Designing a Minibinder for an Arrestin-Like Protein

The target is an arrestin-like N-terminal domain-containing protein from the TACK group of archaea, and the sequence used here may be just one domain of it.

Target sequence: MGFFKMFKKPKTSVKLKIPKNTFSLGSNIDVTIIVSAKEEFDATEVRAELRCVEKVRRERWVYNQRLRRNIRHVYWDTETLLSEDLNASKQIHIVPGFKKTFPITIHIPASGRETLDGVDNNVTWFLKGVVAVDGRPDATSETFELQIIRATAATAKPEVRMVPCEYCKTLMPETSSSCPICGAPRKN

The binder has 63 residues and three helices.

Starting binder sequence: VSEEDREDFREFRDEIRRGEISMSERNFIRAHLELMLEYAKHQSEEFRRLVREFEEVWEEYLR

In silico complex, binder last:
Amino acid sequence: MGFFKMFKKPKTSVKLKIPKNTFSLGSNIDVTIIVSAKEEFDATEVRAELRCVEKVRRERWVYNQRLRRNIRHVYWDTETLLSEDLNASKQIHIVPGFKKTFPITIHIPASGRETLDGVDNNVTWFLKGVVAVDGRPDATSETFELQIIRATAATAKPEVRMVPCEYCKTLMPETSSSCPICGAPRKN
Amino acid sequence: VSEEDREDFREFRDEIRRGEISMSERNFIRAHLELMLEYAKHQSEEFRRLVREFEEVWEEYLR
């Protein structure tokens, strides 16, 4: 195999077939991975990758020498809350014209986080199909975003209440000792 | 350097310039670029030239 070709994924289409985009914590998802190839190679695995990621908005104040004052710098932190690989097939030899489907059942842990689209944080679930290969980039599907709900928790459990900052009016958790936006101490 | 290698290089270079590489490919290049550069030191002048051009294209892409 040519030197530069090994830095390219195999000429392989990977697609996911998913019956719907909304599921409950603790439920199972029946997914089909569809693989079509135009190149000969050995796949080491066909799998589904399930990820849950939280993004949190952060602020810090940075002194600006030119303006002679602190200015607000907003950025987003990312944390992986769950990372699971679900095997759909072991090693297989793939040839041009290969087309095969791989059914798999994916379990969403009951202990997981539900989808959240908040002002200051997001919790997002992703599903991706992968045809793995040694010594080359894997061939992957597009990433599918799932909506994950807590059927009973959607009615049962209060979150930490959000209160406005007295100075900048940004909503912040009532448990915060200071505003995440302006840095002002919270009066309580 | 084979004609296949030149053709593969040109195709991949153009894909990178167009931003048409997958996340898997991006991560793989990032992880192995140093090994590619080290390997090239022991190859023909033509091969070293191709790898240098690849590195330049990659640096532009990361920008």
């Amino acid at each position: 195999m040519g030197f530069f070709k090994m830095f390219k994924k195999p000429k392989t289409s990977v697609k996911l077939k998913i019956p719907k985009n909304t599921f409950s914590l603790g439920s199972n998802i029946d997914v089909t991975i569809i693989v079509s190839a135009k190149e000969e190679f050995d796949a080491t695995e066909v799998r589904a990758e399930l990820r849950c990621v939280e993004k949190v908005r952060r602020e810090r104040w940075v002194y600006n020498q030119r303006l002679r004052r602190n200015i607000r710098h907003v950025y987003w932190d990312t944390e992986t809350l769950l990372s699971e690989d679900l095997n759909a097939s072991k090693q297989i030899h793939i040839v041009p014209g290969f087309k095969k489907t791989f059914p798999i059942t994916i379990h969403i842990p009951a202990s997981g986080r539900e989808t959240l689209d908040g002002v200051d944080n997001n919790v997002t679930w992703f599903l991706k199909g992968v045809v793995a290969v040694d010594g080359r980039p894997d061939a992957t599907s597009e990433t599918f975003e799932l909506q994950i709900i807590r059927a009973t928790a959607a009615t049962a459990k209060p979150e930490v209440r959000m209160v406005p900052c007295e100075y900048c009016k940004t909503l912040m958790p009532e448990t915060s000792s200071s505003c995440p936006i302006c840095g002002a101490p919270r009066k309580n | 350097v084979s004609e296949e290698d030149r053709e593969d290089f040109r195709e991949f270079r153009d894909e990178i310039r167009r931003g048409e590489i997958s996340m898997s490919e991006r991560n793989f290049i990032r992880a192995h670029l140093e090994l590619m550069l080290e390997y090239a030191k022991h190859q023909s002048e033509e091969f070293r030239r191709l790898v240098r051009e690849f590195e330049e294209v990659w640096e532009e892409y990361l920008r």

The site on the target includes a short helix carrying the phenylalanines F3, F4 and F7, the lysines K8 and K9 just beyond it, and a separate loop from G135 to T140. Every structure and binding outcome described here is a computed prediction rather than a measurement. Each trial changes the binder and is compared with the parent, the best design up to that point.

1. Binder residues F9 and V51 rest against target F4, and M36 against target F3 and F7. Would F9T+M36I+V51D hurt the binder's grip? Yes, predicted binding is far weaker, and the starting design remains the parent. The variant has no reliable placement on the target, so its contacts cannot be read. Replacing two hydrophobic neighbors of F4 with polar groups, one of them charged, probably spoils its greasy surroundings, though M36I may share the blame.

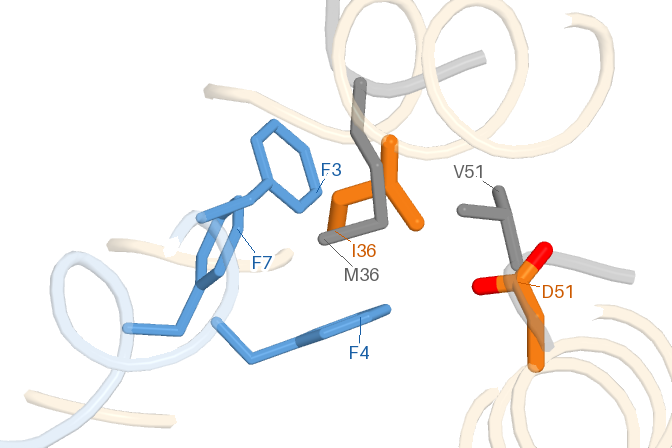
M36I and V51D near target F3, F4 and F7, with old side chains in gray, new ones in orange and target residues in blue. Only one of the repeated predictions is pictured each time, with dashes for its possible hydrogen bonds; the description keeps to bonds found in a majority of the models.

2. F12, in the binder's first helix, touches target F7 and K8. Would the F12L variant bind better or worse than the parent? Better, by the prediction, so it becomes the parent. Leucine keeps the contact with K8 and gives up F7, while binder D8 and F47 both gain contact with target F4. A smaller side chain that is still hydrophobic may let the target's helix settle more comfortably against the binder.

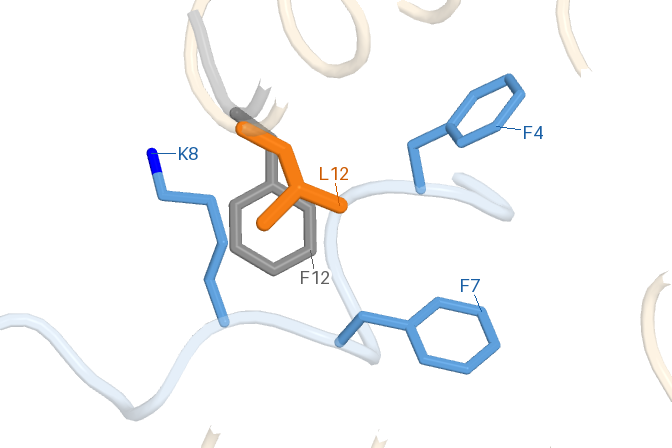
F12L with target F4, F7 and K8.

3. Binder D8 lies against target F4 and K5, and the loop residue S22 grazes target K9. Binder E25 touches target K8, K9 and P137 and hydrogen-bonds to the K9 backbone. Is binding lower or higher after D8Y+S22D+E25Q? It is predicted to be much lower, and the parent stays. Y8 adds contact with target K8, D22 forms a salt bridge with K9, and binder D5 bonds to the target's backbone at F3 and F4. However, Q25 loses both the K8 contact and the K9 hydrogen bond. That loss may outweigh the gains, but this trial cannot separate the three changes.

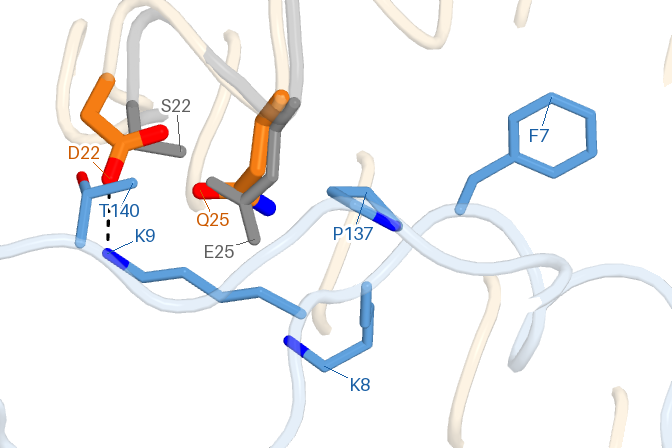
E25Q and S22D near target F7, K8, K9 and P137.

4. Besides D8 at target F4 and K5, the binder has F28 nestled against target F7 and G135 to P137, and Y39 against target F3. Does D8E+F28W+Y39Q improve affinity? No, computed affinity drops, and the changes are discarded. W28 keeps the old contacts and adds a hydrogen bond to the backbone of target M6, but Q39 only brushes F3 and E8 leaves F4. Target F4 also trades binder F47 for M36 and F54. Poorer coverage of F3 is one possible cause, so the tryptophan cannot be judged by itself.

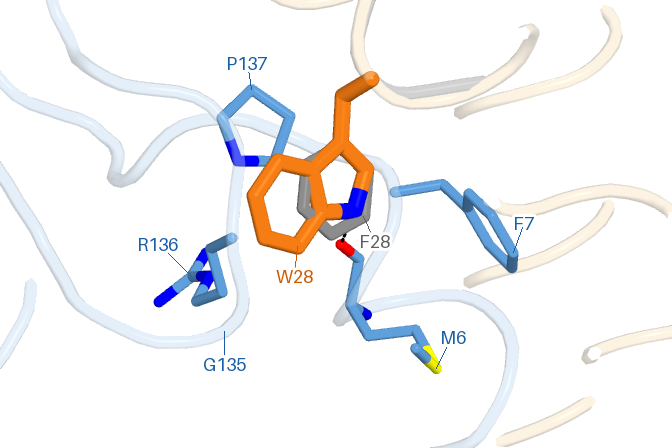
F28W with target M6, F7, G135, R136 and P137.

5. F28, I29 and M36, all in the binder's second helix, share target F7, with F28 also reaching the G135 loop and M36 reaching F3. How does F28D+I29T+M36F look for binding? Very poor: predicted binding deteriorates sharply, and the parent is kept. No dependable bound arrangement emerges. Aspartate and threonine would put polar groups where the F7 ring had hydrophobic partners, a likely cost on top of any effect of M36F.

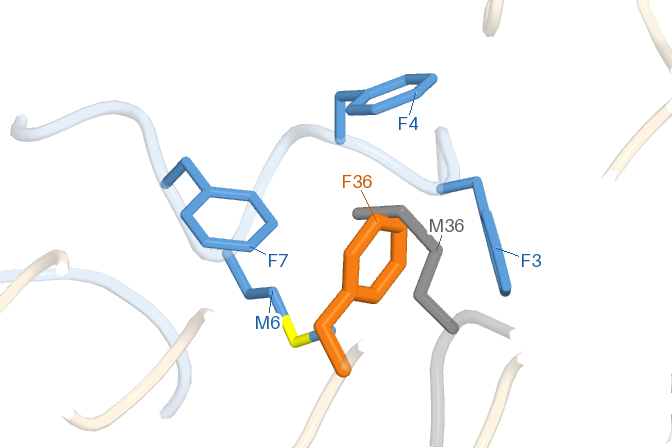
M36F beside target F3, F4, M6 and F7.

6. Binder M36, which touches target F3 and F7, now changes alone. Is M36F any cause for concern? Yes, binding is predicted to worsen greatly, so the change is dropped. F36 touches target F3, F4 and F7, while F7 loses binder H32 and gains L12. The contacts alone do not explain so large a fall. Perhaps flexible, unbranched methionine fits among the target's rings in a way that a rigid ring cannot.

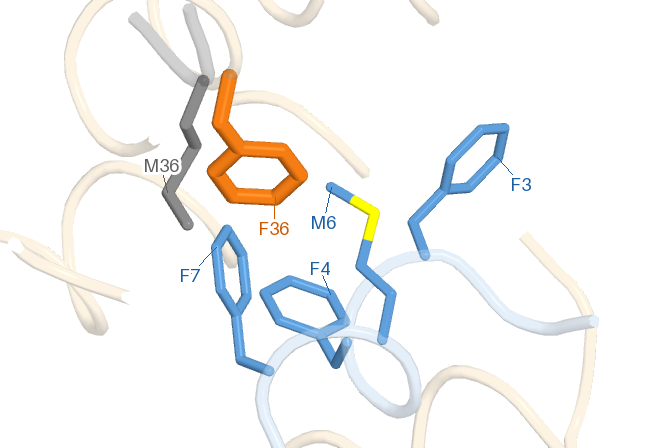
M36F as a single change, with target F3, F4, M6 and F7.

7. Binder E25 sits against target K8, K9 and P137, with its hydrogen bond to the K9 backbone. Would E25Q alone loosen the grip? Yes, modelled binding is much weaker, and the parent stands. Q25 keeps P137 but leaves both lysines, bonding instead to the backbone of target F7. New contacts elsewhere, including a salt bridge from binder D8 to target K8, do not compensate. Glutamine is about the size of glutamate, so the negative carboxylate is probably what matters beside these lysines. This change could by itself account for trial 3.

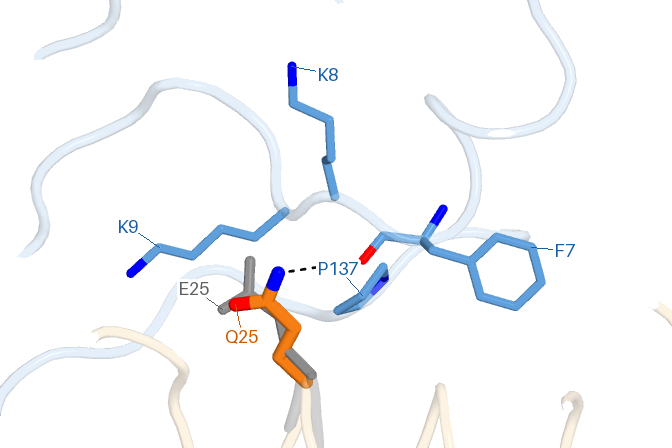
E25Q with target F7, K8, K9 and P137, the old binder laid onto the new pose.

8. Binder F9 and L50 flank target F4, and E15 forms a salt bridge with target K8. Would F9W+E15Y+L50F bind better or worse than the parent? Worse in the prediction, and it is set aside. W9 and F50 still touch F4, and Y15 lies against K8 without the charge pairing. Binder L12 gains target F4 and F7, while H32 loses F7. The larger rings may crowd F4, or the lost salt bridge may matter; the trial cannot tell these apart.

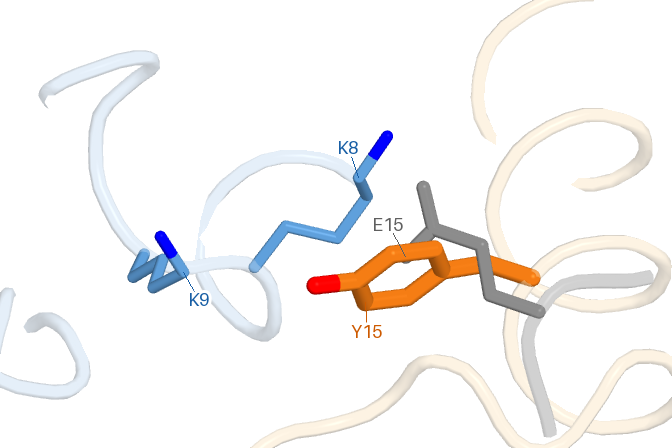
E15Y near target K8 and K9.

9. Binder F9 meets target F4, E25 holds the K8 and K9 stretch, and F28 spans F7 and the G135 loop. Is binding lower or higher after F9Y+E25L+F28N? Far lower, as computed, so the parent is unchanged. The variant finds no convincing position on the target. Leucine has neither the charge nor the side-chain hydrogen bonding of E25, and asparagine lacks the broad nonpolar face of F28. Either loss could be serious, and the effect of F9Y is hidden.

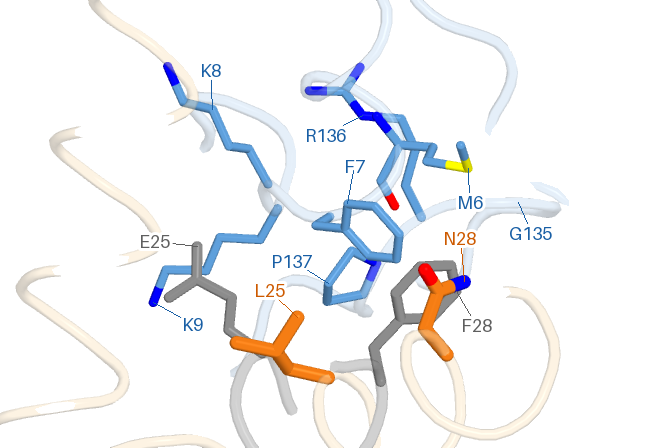
F28N and E25L near target F7, K8, K9 and G135 to P137.

10. In the parent, D8 touches target F4 and K5, I29 touches target F7, and Y39 touches target F3. Does D8Y+I29M+Y39E raise affinity? No, predicted affinity falls, and none of the changes is kept. All three positions retain their partners, Y8 adds target K8, and binder D5 again bonds to the backbone of target F3 and F4. Binder E25, however, loses K8. Disturbing E25 or placing a charge beside F3 could each offset the added contacts.

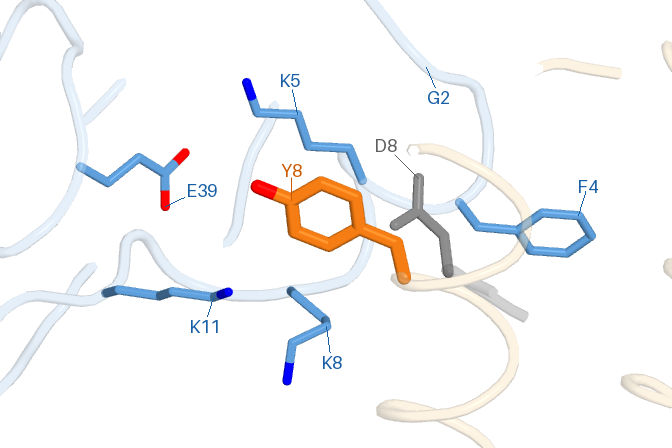
D8Y with target G2, F4, K5, K8 and K11.

11. Binder S24 lightly touches target P137, D138 and T140, F28 covers target F7 and the G135 loop, and F47 in the third helix meets target F3 and F4. What is the outlook for S24E+F28V+F47I? Bleak, with a steep decline in predicted binding, so the parent carries on. The complex is too uncertain to assign contacts. Two broad rings give way to smaller branched side chains, probably leaving gaps, and E24 might be repelled by target D138.

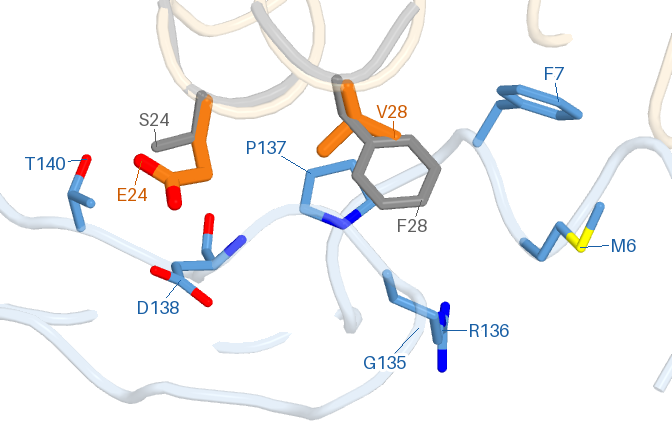
F28V and S24E near target F7 and the loop from G135 to T140, the variant laid onto the earlier design's pose.

12. Binder E11 makes a salt bridge with target K8, while F28 and M36 both touch target F7 along with their other partners. Is there reason to worry about E11Q+F28L+M36Y? Yes, binding is expected to be far worse, and the variant is dropped. It has no trustworthy bound structure. Tyrosine at 36 may repeat the trouble seen with phenylalanine, so the result says little about the smaller leucine at 28 or the lost charge at 11.

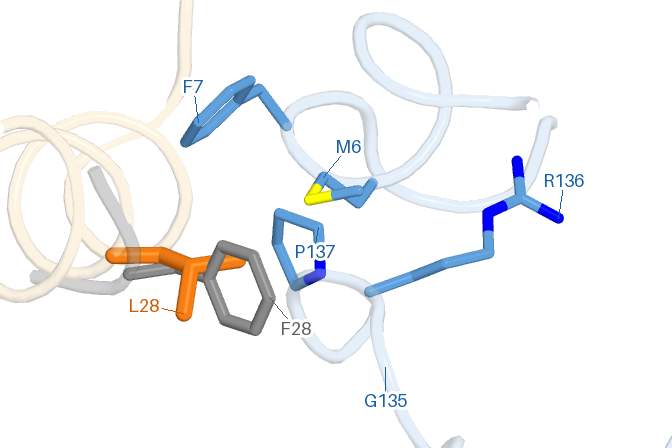
F28L with target M6, F7, G135, R136 and P137.

13. Binder Y39, in the second helix, lies against target F3. Would Y39E alone hurt the grip? Yes, predicted binding weakens, and tyrosine stays. E39 still touches F3, and no other contact changes. A charged carboxylate is presumably a poorer partner for a phenyl ring than tyrosine's aromatic face. This fits the declines in trials 4 and 10, which also removed that ring.

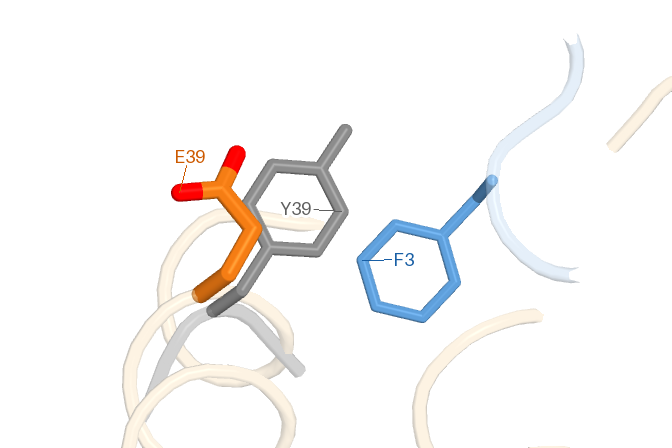
Y39E beside target F3.

14. Binder D5 skims target G2, F3 and F4, while F9 rests on F4 and V51 only just reaches it. Would D5W+F9L+V51L bind better or worse than the parent? Much worse, according to the prediction, so the parent is retained. With no credible placement on the target, the cause is unclear. All three new side chains are hydrophobic, which suggests that greasiness is not enough near F4 and that shape matters too.

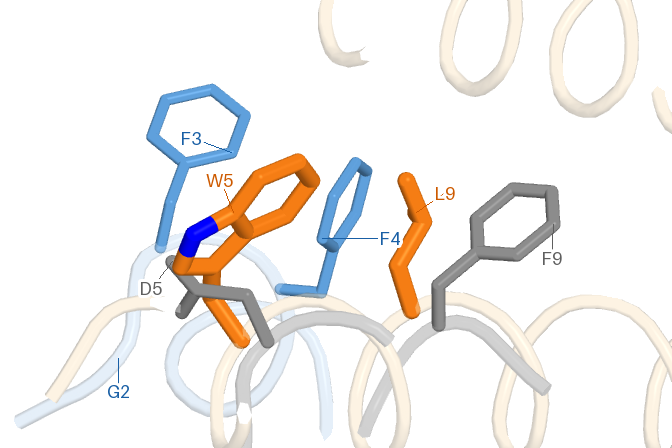
D5W and F9L near target G2, F3 and F4, the variant laid onto the earlier design's pose.

15. Binder E7 has no consistent contact with the target, E15 pairs with target K8, and S22 grazes target K9. Is binding lower or higher after E7R+E15A+S22D? Predicted binding is higher, and all three changes pass into the new parent. D22 lies against K9 and forms a salt bridge with it, and binder L12 gains target F7. R7 still has no lasting contact, A15 hardly reaches K8, and binder E11 also loses its bridge to K8. The new charge pair at K9, this time with E25 intact, is a plausible source of the gain, although no trial isolates it.

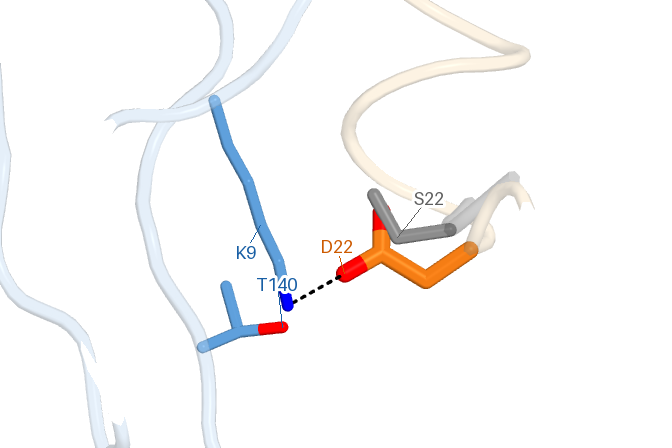
S22D with target K9 and T140.

16. Binder E25 still touches target K8, K9 and P137 and bonds to the K9 backbone. Does E25R improve affinity? No, computed affinity drops sharply, and the parent stays. The variant cannot be placed on the target with any assurance. Arginine brings a positive charge to two lysines and lacks glutamate's ability to accept the hydrogen bond. As with glutamine and leucine, losing the carboxylate is a likely cause, here perhaps compounded by repulsion.

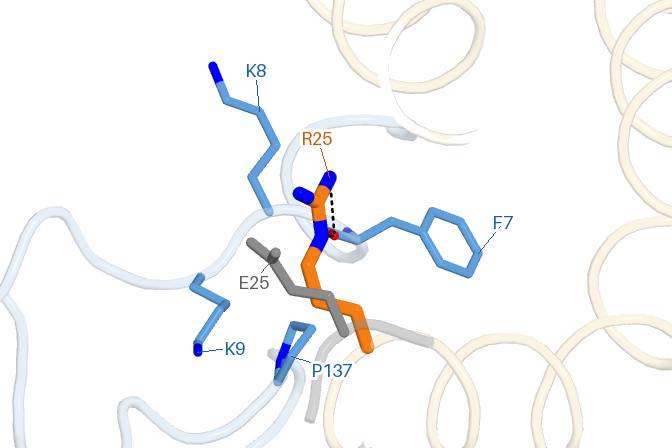
E25R with target F7, K8, K9 and P137.

The best design overall comes from trial 15 and carries E7R+F12L+E15A+S22D. It is predicted to bind far better than the starting design, with a confidently modelled interface that also includes a hydrogen bond from binder S24 to the backbone of target D138.

Final binder sequence: VSEEDRRDFRELRDAIRRGEIDMSERNFIRAHLELMLEYAKHQSEEFRRLVREFEEVWEEYLR

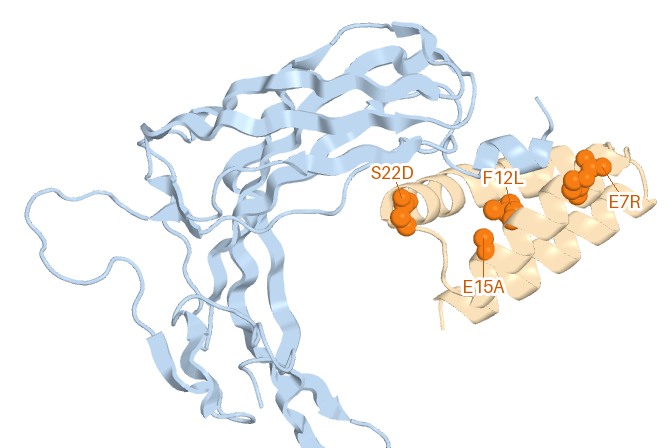
The whole final complex, with the target in pale blue, the binder in pale orange and the side chains that differ from the start as orange spheres.

The predictions favor a closely fitted hydrophobic surface for the target's three phenylalanines. Binder M36, Y39 and F47 cover target F3; F9, F47, L50 and V51 surround F4, with D8 alongside; and L12, F28, I29 and M36 meet F7. Single changes favor leucine over phenylalanine at 12, methionine over phenylalanine at 36, and tyrosine over glutamate at 39. Phenylalanine is the safest choice at 28, where it joins target F7 to the G135 loop, though every replacement came with other changes.

At the target's lysines, the predictions favor acidic side chains near K9: glutamate at binder position 25 above all, and probably aspartate at 22. The salt bridges from binder E11 and E15 to target K8 appear dispensable. They argue against a neutral or positive residue at 25, a rigid ring at 36, an acid at 39 and, less directly, polar or much bulkier replacements around the target's rings. Extra contacts are no guarantee, since several variants gain them and still bind worse in the models.